Biochemist: A methionine on a target loop, touched by both the helix and the strands of our 88-residue minibinder, marks this site. The target is a DUF4430 domain-containing protein from Methanothrix: MIFNRKSKDGRVKAEVYINYGDENESVNGQKRIKKAEVLINPGMSVLEILKMVSNIEYTPDESATGHMGSMITAIDGFKNDLTHFWLYYLREEDDGGWRLPMETPDSVLIKKNIMIAWRYHDLQEKGPGAAGNQVFGPFYSKECIARVKRCNRQF

The binder starts as: MKIIEVFEIQNGDDEFEVEVIDEDGIQYLRAYRPRTGKYFIAKFAKGEIRFVSYADDEPTPLTGEEMQILLRLIVLLRENFDVVLKRR

Co-folded model of the target and the binder:
């Protein structure tokens, strides 16, 4: 039970998944999902944890100039481009599914065991339909933090 | 210009009104954030998605936080309502 175990030195466990997208295969033809497990000191940011397990590029935090928050621009050579962007999802032991946070990864501090999933989204890709009952998210389950309500205005 | 759909998206204390607009066969998103008075446009043009932010009709730089929010809105709309930025 990874969520119920702490190391003896007070560190917490982060499981990190990196989904490079369905269209990107590894050099070996395997699925483009990387999994890494790390022990961290409590208070490390999601960004810092990603740096432990991958090669990243990101925008600097420029809060003093009104440019708040760092955004990932590349993971392991897969760069944001005209239609593809990196986003992360979080899941704690008590969560019923994955959350898609509003906050930038440098602003989220991890203090408990957690799962973090990064996904290289193709913003032109149509989301999966209801066929097969797969929950759309980083992989296996979907839970959106935001409420989305279609308004009944017709034009 | 034709507004195809309107969505209200709530996350915590923040709220966005998002419009899907069709302009001559090009569909794009326009999002208004009342908390800041800013609006954002995510438009597919020439094989890319372009992001623009405006306050009082003046272009403003997108912050990392705003870019995260905008990308999240696009993903949520695509995932929940099959709304995709498309070129005809």
């Amino acid at each position: 039970m990874i969520f119920n175990r702490k190391s003896k030195d007070g560190r917490v466990k982060a499981e990190v998944y990196i989904n490079y997208g369905d269209e990107n295969e590894s050099v070996n033809g395997q699925k483009r999902i990387k999994k890494a497990e790390v022990l961290i000191n409590p208070g490390m940011s999601v960004l810092e944890i990603l740096k432990m397990v991958s090669n990243i590029e990101y925008t600097p935090d420029e809060s003093a100039t009104g440019h708040m928050g760092s955004m990932i621009t590349a993971i392991d050579g897969f760069k944001n481009d005209l239609t593809h962007f990196w986003l992360y999802y979080l899941r704690e032991e008590d969560d019923g599914g994955w959350r898609l946070p509003m906050e930038t990864p440098d602003s989220v501090l991890i203090k408990k065991n957690i799962m973090i999933a990064w996904r290289y989204h193709d913003l032109q890709e149509k989301g999966p339909g209801a066929a097969g009952n797969q929950v759309f998210g980083p992989f296996y389950s979907k839970e959106c933090i935001a409420r989305v309500k279609r308004c009944n205005r017709q034009f | 210009m034709k507004i195809i759909e309107v969505f209200e998206i709530q996350n915590g204390d923040d709220e966005f009104e998002v419009e899907v607009i069709d302009e001559d066969g090009i569909q794009y998103l326009r999002a208004y954030r009342p908390r800041t008075g800013k609006y954002f446009i995510a438009k597919f043009a020439k094989g890319e998605i372009r992001f623009v932010s405006y306050a009082d009709d003046e272009p403003t730089p997108l912050t990392g936080e705003e870019m995260q929010i905008l990308l999240r809105l696009i993903v949520l709309l695509r995932e929940n309502f099959d709304v995709v930025l498309k070129r005809r």

Structural biologist: The structures and outcomes we're discussing are all computed predictions, with nothing measured.

Biochemist: What's your verdict on glutamine in place of the binder's Val75, with valine in place of Leu77?

Structural biologist: Strongly unfavourable; predicted binding drops sharply. In the starting helix, Val75 rests against target Leu87, Leu100 and His121, while Leu77 only grazes target Val148. The mutant can't be placed reliably. A polar amide may suit that greasy patch poorly, but either substitution could be responsible.

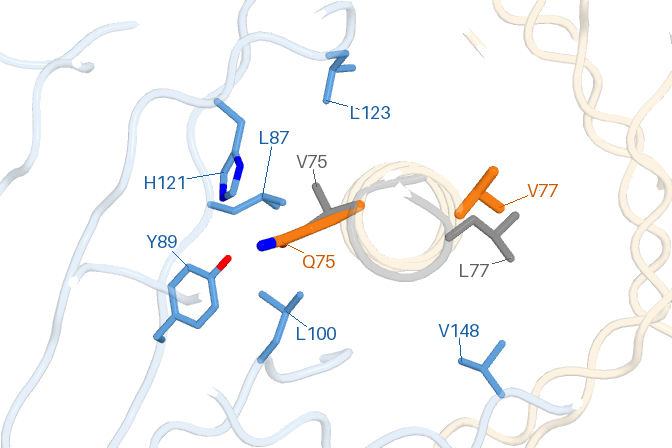
Gln75 and Val77 overlaid on the earlier pose near target Leu87, Leu100, His121 and Val148, with old side chains gray, new ones orange and target residues blue. Only one of the repeated predictions is pictured each time, with dashes for its possible hydrogen bonds; some don't hold up in repeat predictions, and the text doesn't count them.

Biochemist: Is tyrosine in place of Arg72, with aspartate in place of Glu79, favourable or unfavourable?

Structural biologist: Favourable, as modelled, so both helix substitutions stay. Arg72 lies against target Leu100 and Met102; tyrosine covers target Leu87, Tyr89, Leu100 and Pro101 and hydrogen-bonds to the Tyr88 backbone. Asp79 gives up a salt bridge to target Arg119. The ring's packing may outweigh that loss, though neither substitution appears alone.

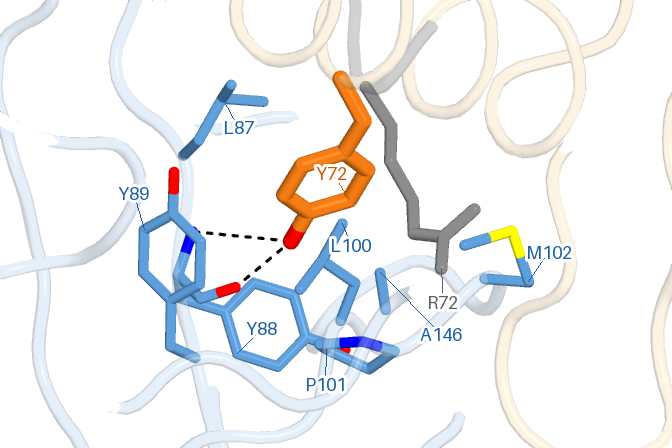
Tyrosine in place of Arg72, beside target Leu87, Tyr88, Tyr89, Leu100 and Pro101.

Biochemist: What does serine in place of Asn11 do to affinity?

Structural biologist: Nothing meaningful; predicted affinity holds steady, and Asn11 stays. The binder shifts, and this first-strand position trades contact with target Ala146 and a hydrogen bond to the Leu100 backbone for contact with Met102.

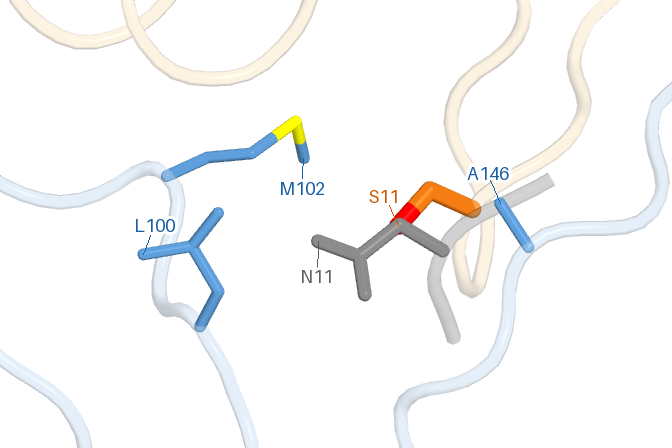
Serine in place of Asn11, near target Leu100, Met102 and Ala146.

Biochemist: What happens with proline in place of Gly64?

Structural biologist: Predicted binding improves, and proline is kept. Glycine makes a backbone hydrogen bond with target Met68, whereas proline nestles against target Gly69 and Ser70. The binder resettles, bringing its Glu48 and Ile49 to target Leu82 and its Phe51 to target Phe85. Proline often suits the start of a helix, which may help here.

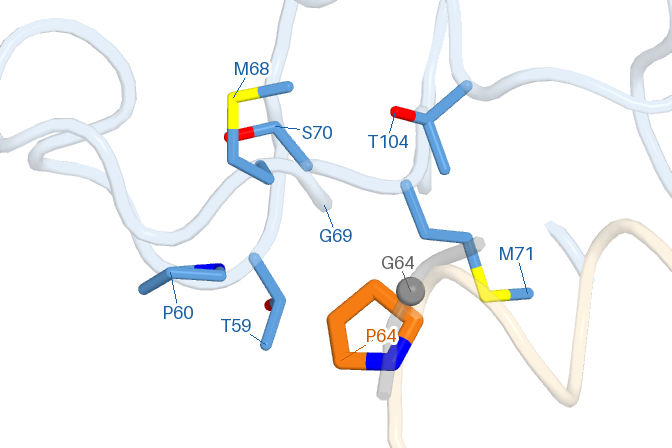
Proline in place of Gly64, beside target Pro60, Met68, Gly69 and Ser70.

Biochemist: Is asparagine in place of Gln68 a gain, a loss or neutral?

Structural biologist: A predicted loss. From the helix, glutamine hydrogen-bonds to the target's Pro101 backbone and lies along Met102, Glu103 and Thr104. Asparagine finds other backbone hydrogen bonds but loses the packing, probably because it's shorter.

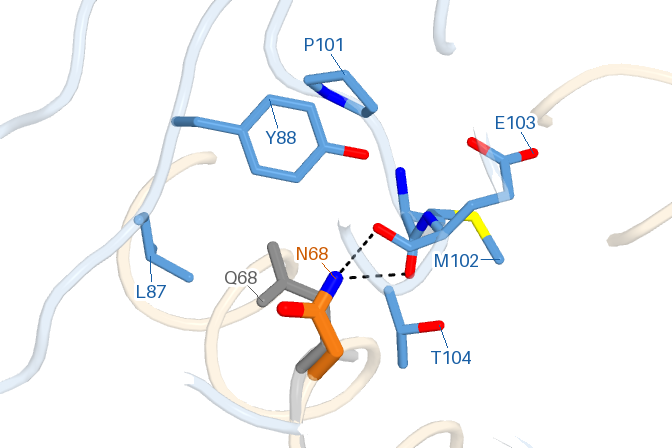
Asparagine in place of Gln68, beside target Pro101 through Thr104.

Biochemist: Would histidine in place of Gln68 strengthen the grip?

Structural biologist: No, modelled binding stays roughly where it is, so glutamine remains. Histidine preserves those loop contacts and also reaches target Tyr88. Together, these mutants suggest that the position needs enough bulk to lie along the loop.

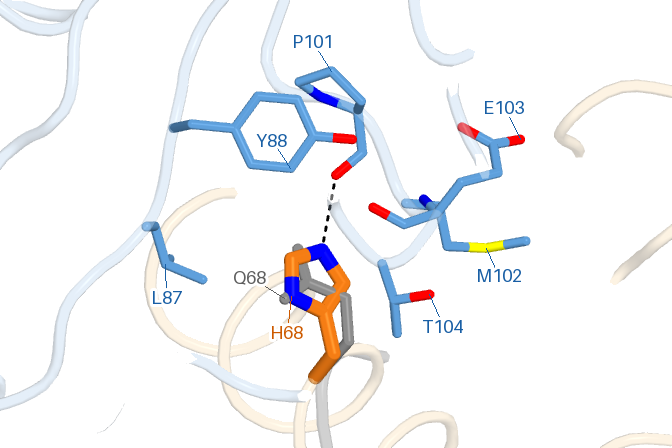
Histidine in place of Gln68, near target Tyr88 and Pro101 through Thr104.

Biochemist: Your verdict on glycine in place of Ile69?

Structural biologist: Unfavourable; computed binding goes down. Isoleucine leans on target Met102, which glycine hardly reaches. Glycine may also loosen the helix.

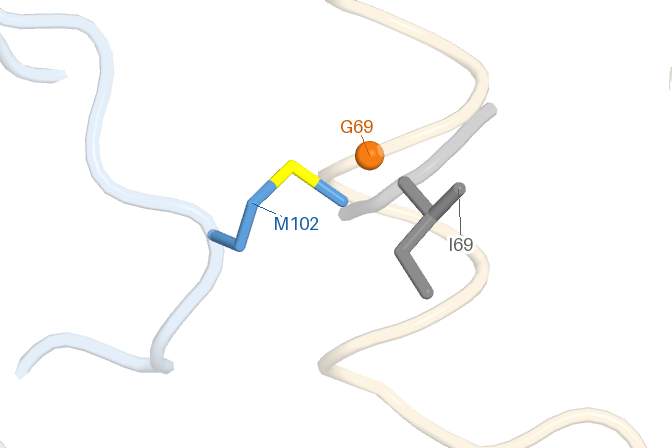
Glycine in place of Ile69, beside target Met102.

Biochemist: Is proline in place of Val84 favourable or unfavourable?

Structural biologist: Neither; it looks neutral in the prediction, and valine stays. This loop position loses contact with target Gln124, but binder Ala45 and Ile49 pick that residue up, perhaps compensating.

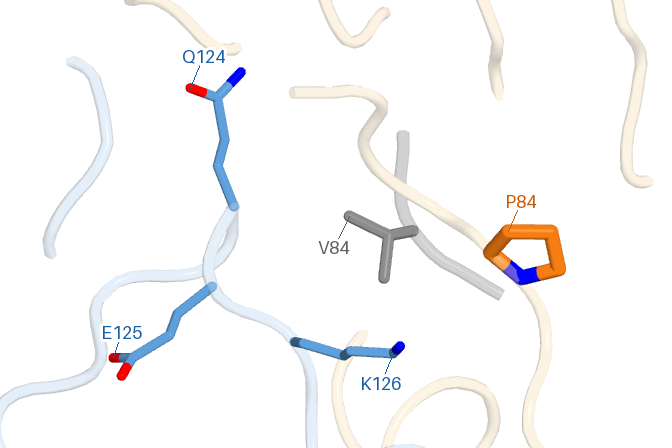
Proline in place of Val84, near target Gln124, Glu125 and Lys126.

Biochemist: What do glutamate in place of Phe7 and leucine in place of Glu17 do to affinity?

Structural biologist: Predicted affinity barely moves, and neither is kept. Phe7's contact with target Arg150 goes, as does Glu17's salt bridge to target Arg153. The binder shifts, and its first strand loses backbone pairing with target Lys149 and Cys151. That suggests this edge contributes little.

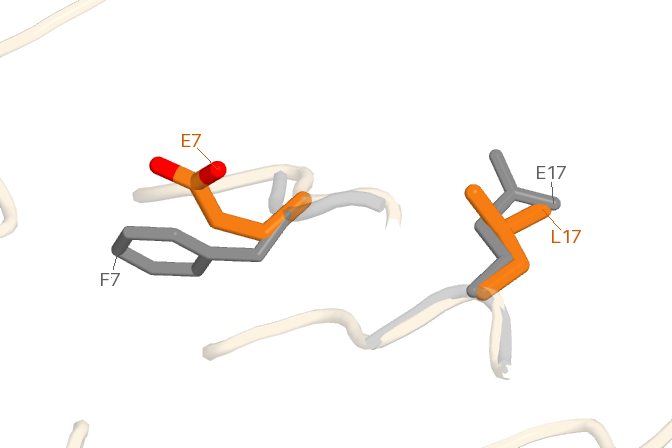
Glutamate in place of Phe7 and leucine in place of Glu17, with the old binder overlaid on the new pose.

Biochemist: What happens with valine in place of Glu8 and tyrosine in place of Leu71?

Structural biologist: Predicted binding gets much weaker. On the strand, Val8 keeps glutamate's contacts. On the helix, Tyr71 still meets target Phe85 and Leu87, and adds target Met71. The contacts don't explain the drop. Tyrosine might fit that hydrophobic spot awkwardly, but the two effects can't be separated.

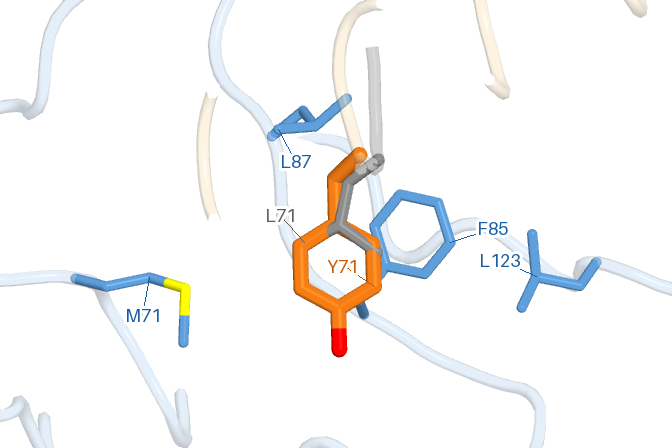
Tyrosine in place of binder Leu71, among target Met71, Phe85, Leu87 and Leu123.

Biochemist: Gain, loss or neutral for tryptophan in place of Ile69?

Structural biologist: A loss, as modelled. Tryptophan still touches target Met102, but binder Phe51, Pro64 and Gln68 lose contact with target Phe85, Ser70 and Glu103, respectively. Since glycine also fares worse, a medium-sized side chain seems to fit best.

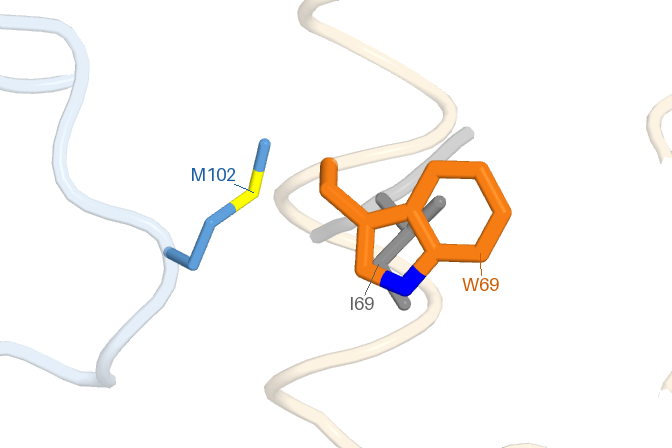
Tryptophan in place of Ile69, beside target Met102.

Biochemist: Would proline in place of Leu71 strengthen the grip?

Structural biologist: No, the predicted grip is far weaker, and no dependable binding arrangement emerges. Leucine sits against target Phe85 and Leu87. Proline probably forfeits that packing and, lacking a backbone amide hydrogen, disrupts the middle of the helix.

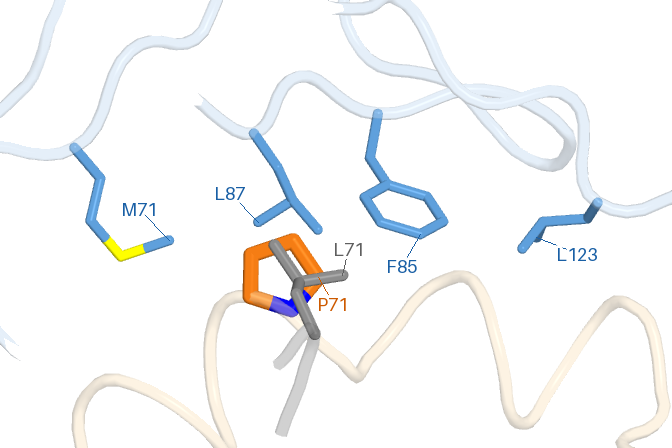
Proline in place of binder Leu71, near target Met71, Phe85, Leu87 and Leu123.

Biochemist: What's the verdict on histidine in place of Leu76?

Structural biologist: Favourable; predicted binding goes up, making this the best design so far. Leucine contacts target Val148, while histidine merely brushes target Leu100, so the benefit looks indirect. Nearby on the helix, Arg78 gains a hydrogen bond to target Tyr140, Asp79 a backbone one to target Ala130, and Asn80 one to target Asn133. Meanwhile, the first strand loses contacts with target Arg150 and Cys151.

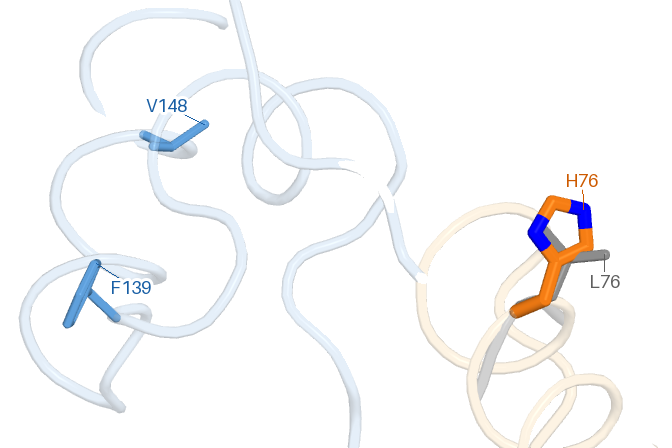
Histidine in place of Leu76, near target Phe139 and Val148.

Biochemist: Is aspartate in place of Gly25 favourable or unfavourable?

Structural biologist: Unfavourable in the prediction. Neither residue keeps any contact with the target, so the interface offers no explanation. This binder loop may need glycine's backbone freedom.

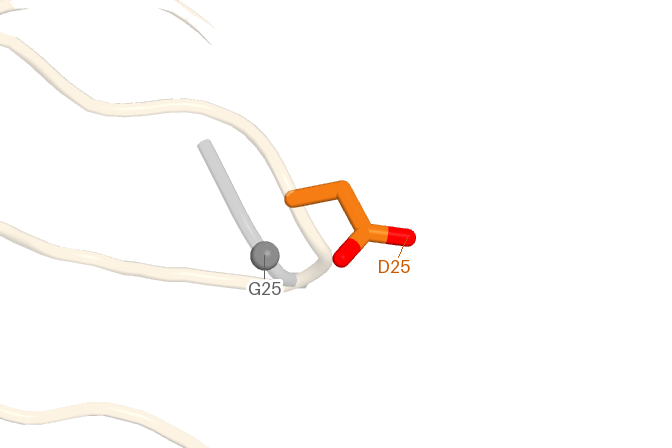
Aspartate in place of Gly25, with no target residue close enough to draw.

Biochemist: What does glutamine in place of Tyr72 do to affinity?

Structural biologist: It lowers predicted affinity sharply. Tyrosine now lies across target Leu100, Pro101 and Met102. Glutamine hydrogen-bonds to that loop's backbone but loses the packing against Pro101, and binder Asn11 and Gln68 lose contacts with the loop too. The flat ring seems to offer something a flexible polar chain can't replace.

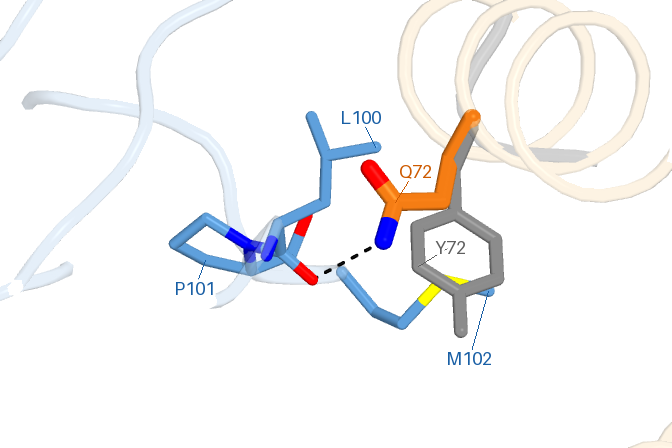
Glutamine in place of Tyr72, beside target Leu100, Pro101 and Met102.

Biochemist: Which design comes out best overall?

Structural biologist: The one carrying Pro64, Tyr72, His76 and Asp79. Its predicted binding is far better than the starting design's, and its interface is confidently modelled: MKIIEVFEIQNGDDEFEVEVIDEDGIQYLRAYRPRTGKYFIAKFAKGEIRFVSYADDEPTPLTPEEMQILLYLIVHLRDNFDVVLKRR

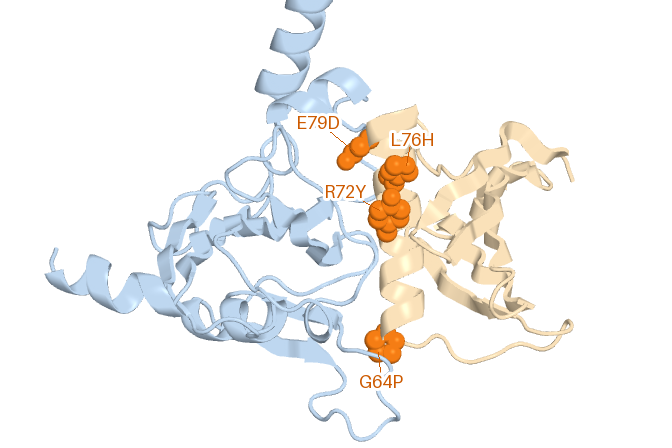
The final complex, with the target pale blue, the binder pale orange and the substituted side chains as orange spheres.

Biochemist: So what does this target want from a binder?

Structural biologist: The predictions favour an intact helix with a closely fitting hydrophobic face: binder Leu71 and Val75 against the target's Phe85, Leu87 and Leu100 patch. Along the target's Met102 loop, they favour an aromatic ring at binder position 72, a medium-sized hydrophobic residue at 69, and glutamine or histidine at 68.

They also favour proline at 64 to start the helix, and histidine at 76, alongside hydrogen bonds from binder residues 78 to 80. Pairing through the first strand appears dispensable. They disfavour proline in mid-helix, shortening 68, extremes of size at 69, glutamine at 72 and aspartate at 25. Glutamine at 75 and tyrosine at 71 look risky too, though each appears only with a second substitution.